Reading the interface between a minibinder and a disulfide oxidoreductase

The target is a disulfide oxidoreductase, or possibly one domain of it: MDQVTRDMTIMEVVNKHPQCIRVFYQHGLFCIGCSVAYRETVEQGAAAHGIEVEQLMRELNQAAGDKPGS

The starting design is a 94-residue minibinder: SSRFEAFRESRLSRREFRRFLERNFPDELRRMAREAGMEPSEVVATFSDEQIDIMMRFLEEEIASGDVSDEDIERMMGGLMRLFFLDYLERRLR

Computed backbone of the complex, before any changes:
Amino acid sequence: MDQVTRDMTIMEVVNKHPQCIRVFYQHGLFCIGCSVAYRETVEQGAAAHGIEVEQLMRELNQAAGDKPGS
Amino acid sequence: SSRFEAFRESRLSRREFRRFLERNFPDELRRMAREAGMEPSEVVATFSDEQIDIMMRFLEEEIASGDVSDEDIERMMGGLMRLFFLDYLERRLR
């Protein structure tokens, strides 16, 4: 079962879990005119944008693991 | 706006979706094209079939959710396209 880890790149997360795109957007990582560092890890992107990595990780894993009936 | 209603009501092939991107996200594509010395259609051509599939699935899911405005969809798709395009440009390092 795939989970999002802080050392995955943002590109890897998007490829595996497209539903995480909204989470990145809500934190300002996908704004128009912003630099998006395609090779950055989730942790690096959070740090570069002043986002608490633990909160971002919780939201990403919630989005990635939001499946009914396990 | 009703810009995305046609997408909701159609089942686009990958080729048709590439044209859909050109029609519906012209400002972001034009900006990316200008920065790279390319035409907007050439930017869309850099996306792999797998990346196109990701974009189609994402757009379908966001429209179906009903939670986002057309402006939010435009911004998220713009960001997604930019992410994929910068990855392409980086692999072509000078």

The binder meets the target through helices 5 and 6 and the loop between them. In helix 5, I54 lies against target N15 and P18, and F58 against target I21. Binder E62, S65 and D67 make polar contacts with target R22. In helix 6, D72, R75 and M76 gather around target Y25, L80 touches target I21, and L83, F84, D87 and E90 cover the patch formed by target M11, V14 and Y38.

Every structure and outcome here comes from a prediction model, and no binding was measured. Each step makes one or more swaps in the binder, starting from the best design so far, and is judged against that design.

1. Binder L80 touches target I21, and D87 rests against target M11 and Y38. What does L80->D/D87->G do? Prediction: The pair is expected to hurt badly and is dropped. The model can no longer place the binder reliably. Aspartate brings charge to a hydrophobic contact, and glycine removes a side chain and can loosen a helix, so either could be responsible.

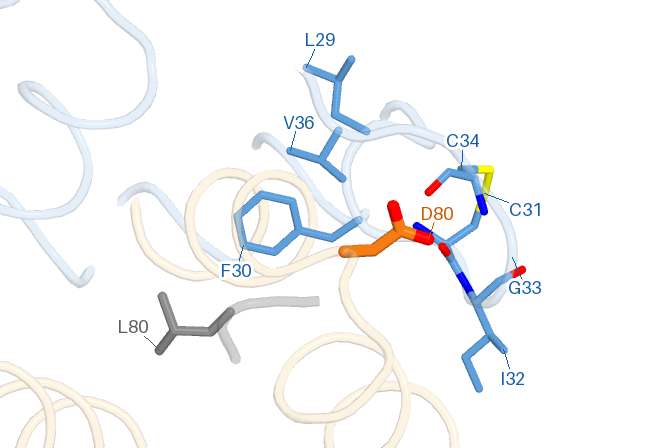
L80->D, laid onto the earlier design's pose near target F30, C31 and I32, with the old side chain gray, the new one orange and target residues blue. Dashes in these pictures mark polar contacts in a single prediction; the description keeps to bonds found in a majority of the models.

2. Binder E90 lies against target Y38 and hydrogen-bonds to it. How does E90->L fare? Prediction: It is predicted to bind worse, so glutamate stays. Leucine still touches Y38 but cannot hydrogen-bond. Elsewhere, binder L80 reaches target F30 and binder F84 loses target V14. This spot, next to target R39, may suit a polar side chain better than a greasy one.

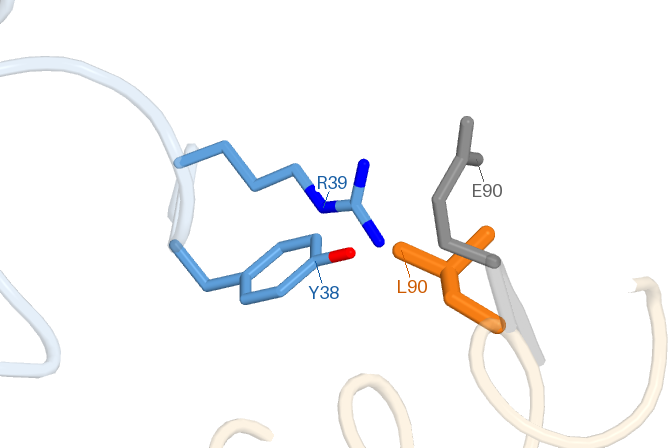
E90->L beside target Y38 and R39.

3. Binder I54 sits against target N15 and P18. What follows from I54->V? Prediction: The modelled interaction gets stronger, and V54 is carried forward. Valine touches the same residues, so the contacts do not explain the gain. Being one carbon smaller, it may simply fit more easily.

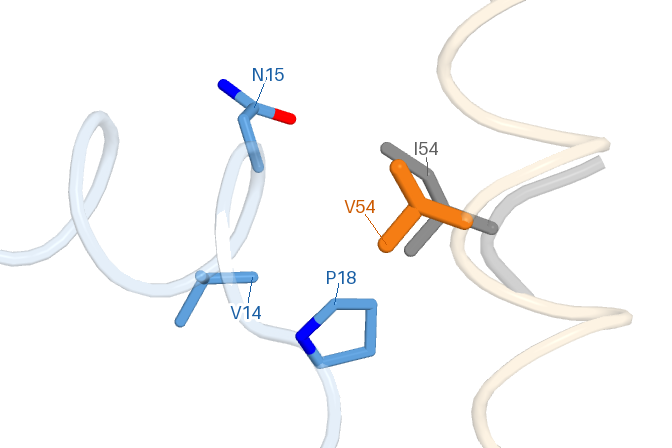
I54->V with target V14, N15 and P18.

4. Binder S65 hydrogen-bonds to target R22. Does S65->A change anything? Prediction: The variant scores about level with the best design so far, and serine is retained. Alanine has no hydroxyl and only grazes R22. The hydrogen bond seems dispensable, perhaps because binder E62 and D67 already pair with that arginine.

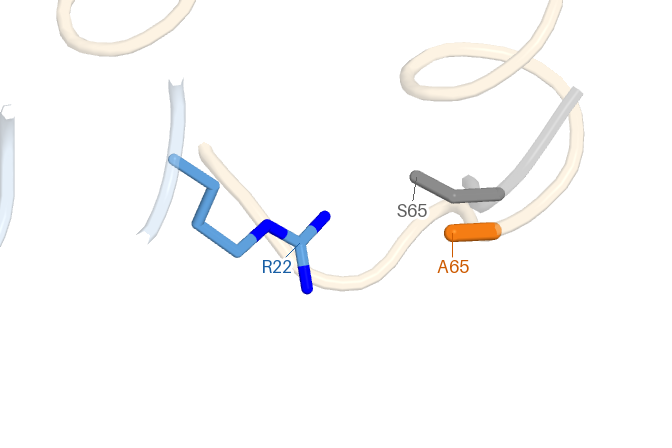
S65->A next to target R22.

5. Binder M76 lies across target R22 and Y25. What is the effect of M76->I? Prediction: This design is predicted to bind much worse and is set aside. Isoleucine keeps the contact with Y25 but loses R22. It is hydrophobic too, but branches close to the backbone, so the site probably depends on methionine's reach and flexibility.

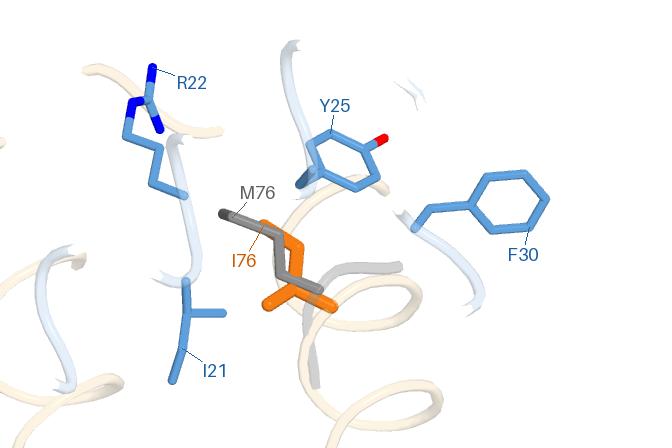
M76->I among target I21, R22, Y25 and F30.

6. Binder R57 leans on target P18, while M76 spans target R22 and Y25. How does R57->L/M76->S compare? Prediction: It scores far below the best design so far, and neither swap is kept. No trustworthy binding arrangement emerges. Serine is short and polar, so losing methionine's reach is a plausible cause, as in step 5, though R57->L may contribute.

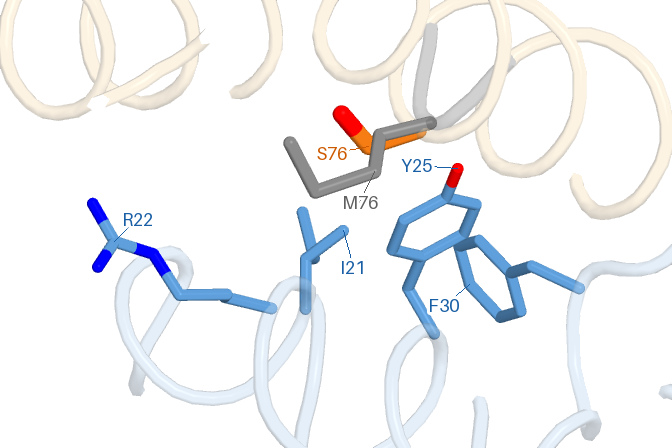
M76->S, laid onto the earlier design's pose, with target I21, R22, Y25 and F30.

7. The ring of binder F58 rests on target I21. What happens with F58->L? Prediction: The swap is expected to hurt severely, so phenylalanine stays. The model finds no dependable placement for the binder. Since leucine is also hydrophobic, the ring's size and flat shape probably matter, whether for covering I21 or for bracing the binder's own helices.

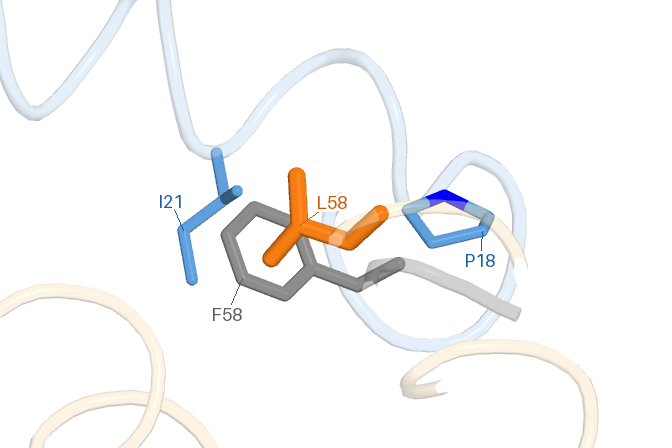
F58->L near target P18 and I21.

8. Binder R75 lies along target Y25. What does the charge reversal R75->E do? Prediction: The modelled interaction is essentially unchanged, and the swap is not adopted. Glutamate still touches Y25 and adds a hydrogen bond to it. Binder M76 gains target I21, while binder F84 loses target V14. The sign of the charge appears unimportant here, perhaps because either side chain can lay its carbon stem against the ring.

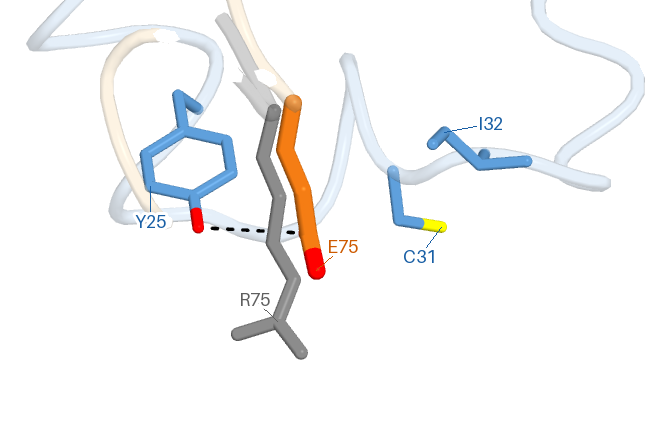
R75->E with target Y25, C31 and I32.

9. Binder R94, at the end of the chain, sits near the like charge of target R39. How does R94->E turn out? Prediction: It is expected neither to help nor to hurt, and R94 remains. The like-charge pairing disappears, but glutamate makes no lasting contact with the target. A chain end is often mobile, which may be why its charge counts for little.

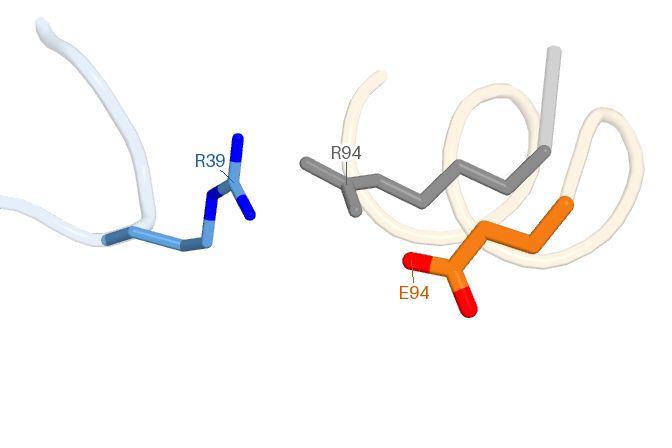
R94->E near target R39.

10. In the best design so far, binder E90 hydrogen-bonds to target Y38, forms a salt bridge with target R39 and lies against both. What comes of E90->R? Prediction: The variant is predicted to bind about as well, and glutamate is retained. Arginine gives up Y38 and the salt bridge, and rests against R39 despite their like charges. The contacts do not explain why this costs so little. Together with step 2, it suggests that being polar matters more here than any particular bond.

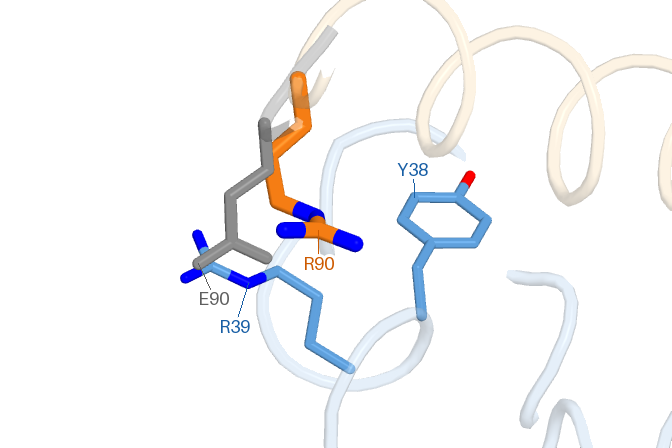
E90->R beside target Y38 and R39.

11. Binder E61 only brushes target P18, Q19 and P68. What does E61->Y do? Prediction: It scores above the best design so far and takes its place. Tyrosine settles against target Q19 and hydrogen-bonds to target D66. Binder V68 gains target R22 and binder M76 gains target I21, while binder F84 loses target V14. The large ring probably turns a loosely occupied edge into useful contact surface.

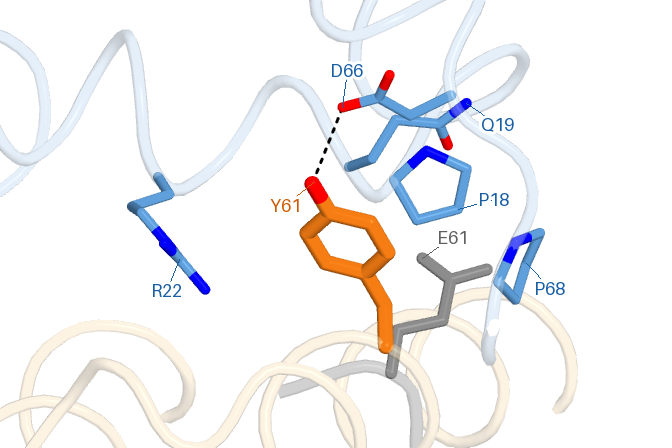
E61->Y with target P18, Q19, R22, D66 and P68.

12. Binder L83 nestles among target M11, V14, F30 and Y38. How does L83->M fare? Prediction: The modelled interaction holds steady, and leucine stays. Methionine touches the same residues. This pocket seems able to accept either of these similarly sized hydrophobic side chains.

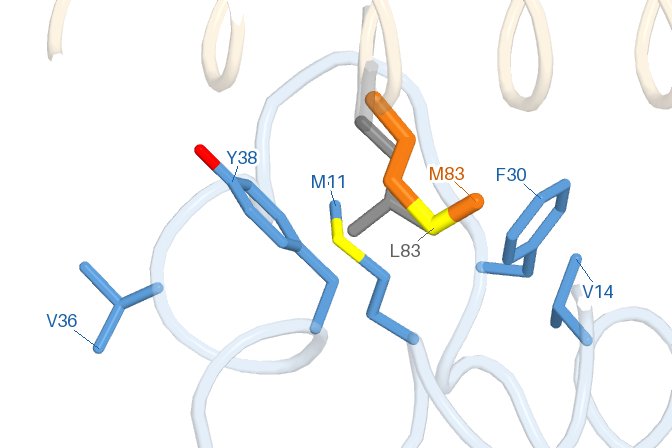
L83->M among target M11, V14, F30, V36 and Y38.

13. Binder V68, in the loop, touches target R22. What follows from V68->A? Prediction: The variant scores about the same and is not carried forward. Alanine has no stable contact with the target, and binder E90 no longer lies against target R39. The valine contact is probably peripheral.

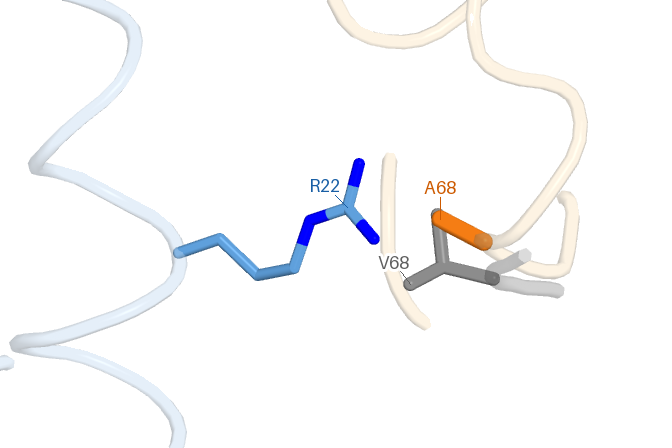
V68->A near target R22.

14. Binder L80 touches target I21 and F30, and L83 fills the space among target M11, V14, F30 and Y38. What is the effect of L80->V/L83->A? Prediction: The modelled interaction gets much weaker, so both leucines stay. Valine keeps the partners of L80, but alanine only skims F30 and Y38. Binder V68 loses target R22 and binder M76 loses target I21, although binder D87 gains a salt bridge with target R39. An underfilled hydrophobic patch is the likely cause, but the two swaps cannot be separated.

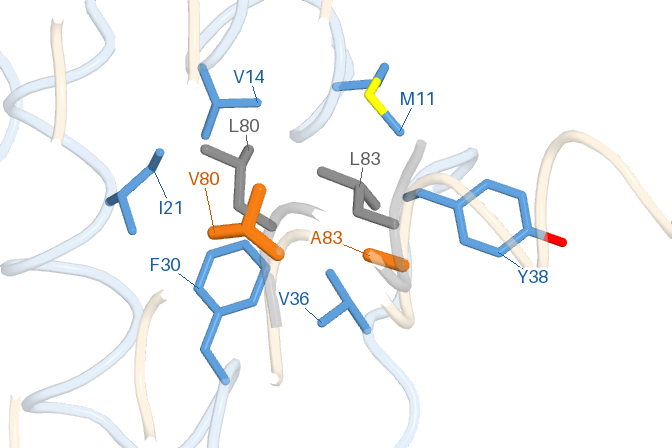
L80->V/L83->A with target M11, V14, I21, F30, V36 and Y38.

15. Binder E62 lies against target R22 in a salt bridge, and D87 touches target M11 and Y38. How does E62->K/D87->I compare? Prediction: The design is predicted to bind far worse and is discarded. Its position on the target becomes too uncertain to read contacts from. Lysine would set a positive charge beside R22, and isoleucine would remove a negative one near target R39. Either or both may be to blame.

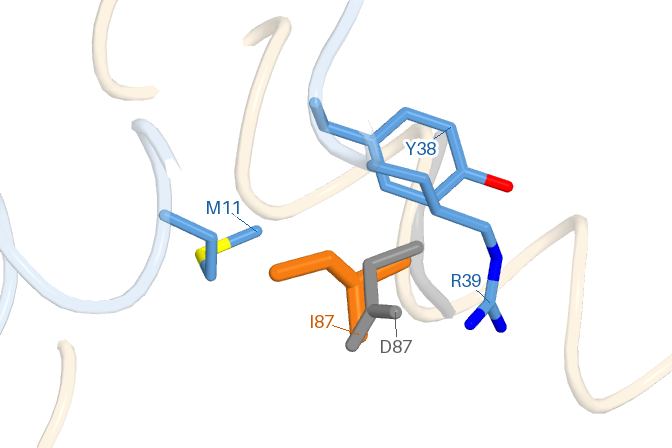
D87->I, laid onto the earlier design's pose, with target M11, Y38 and R39.

16. Binder F84 touches target M11, while E90 lies against target Y38 and R39, with a hydrogen bond to the first and a salt bridge to the second. What does F84->Y/E90->D do? Prediction: The pair is expected to help, and both swaps are kept. Tyrosine holds on to M11 and adds a hydrogen bond to target N15. Aspartate keeps the salt bridge and still touches Y38, though without the hydrogen bond, and binder L83 loses target V14. The new hydroxyl and the shorter acid are both plausible contributors, but neither is tested alone.

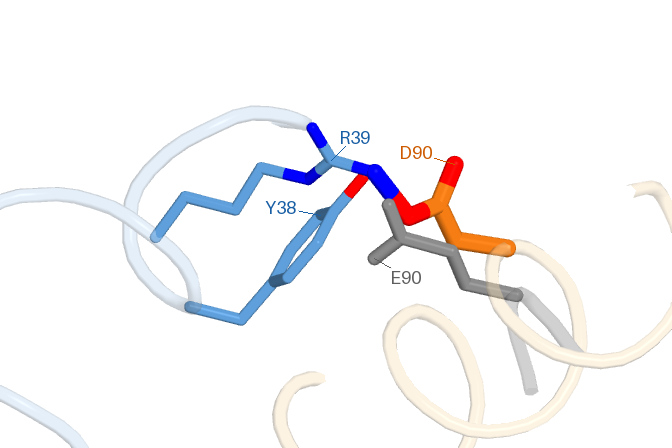
E90->D beside target Y38 and R39.

17. Binder E62 rests against target R22 in a salt bridge, and M76 touches target I21, R22 and Y25. What happens with E62->D/M76->L? Prediction: The variant scores far below the best design so far and is not kept. Aspartate hardly reaches R22, and leucine keeps R22 and Y25 but loses I21. Binder S65 loses its hydrogen bond to R22 and binder D72 comes away from Y25, while binder F58 gains target P18. Both new side chains are shorter, so lost reach may unsettle this region, though the share of each is unknown.

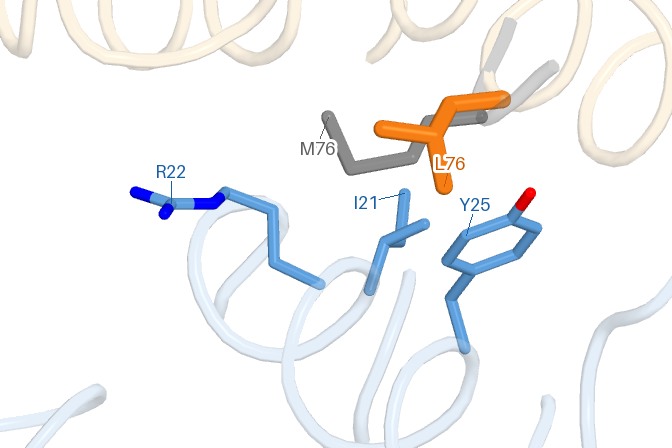
M76->L with target I21, R22 and Y25.

The best design overall comes from step 16 and carries I54->V/E61->Y/F84->Y/E90->D. It is predicted to bind much better than the starting design, and the model is confident of its interface.

Its sequence is: SSRFEAFRESRLSRREFRRFLERNFPDELRRMAREAGMEPSEVVATFSDEQIDVMMRFLEYEIASGDVSDEDIERMMGGLMRLYFLDYLDRRLR

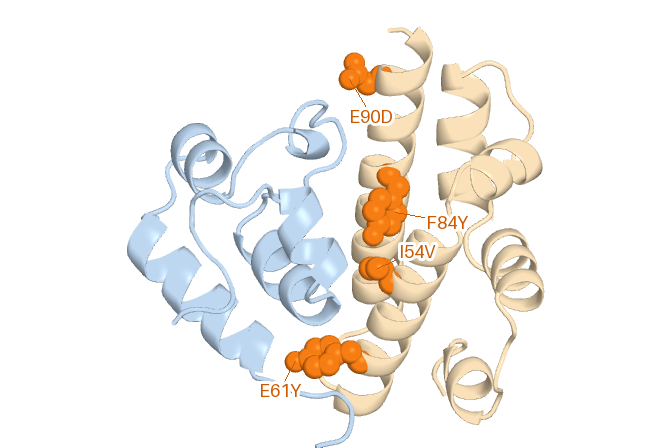
The whole final complex, with the target pale blue, the binder pale orange and the side chains that differ from the start as orange spheres.

For this target, the predictions favor a well-filled hydrophobic center. The clearest evidence is for an aromatic ring at binder 58 against target I21, and a long, flexible methionine at binder 76 across target I21, R22 and Y25. They also favor leucine at binder 80, and leucine or methionine at binder 83 among target M11, F30 and Y38. Glutamate at binder 62, facing target R22, and aspartate at binder 87, by target M11 and Y38, are best retained, although the cost of changing 62, 80 or 87, or of shrinking 83, is seen only in paired swaps.

Around that center, the predictions favor valine at binder 54 by target N15 and P18, and tyrosine at binder 61 by target Q19. They also favor the combination of tyrosine at binder 84, reaching target N15, with aspartate at binder 90, facing target R39. Binder 65, 68, 75 and 94 tolerate the swaps tried. The changes they suggest avoiding are shrinking the central side chains or giving them a charge, replacing M76 with a branched residue, shortening or reversing the acid at 62, and putting a greasy residue at 90.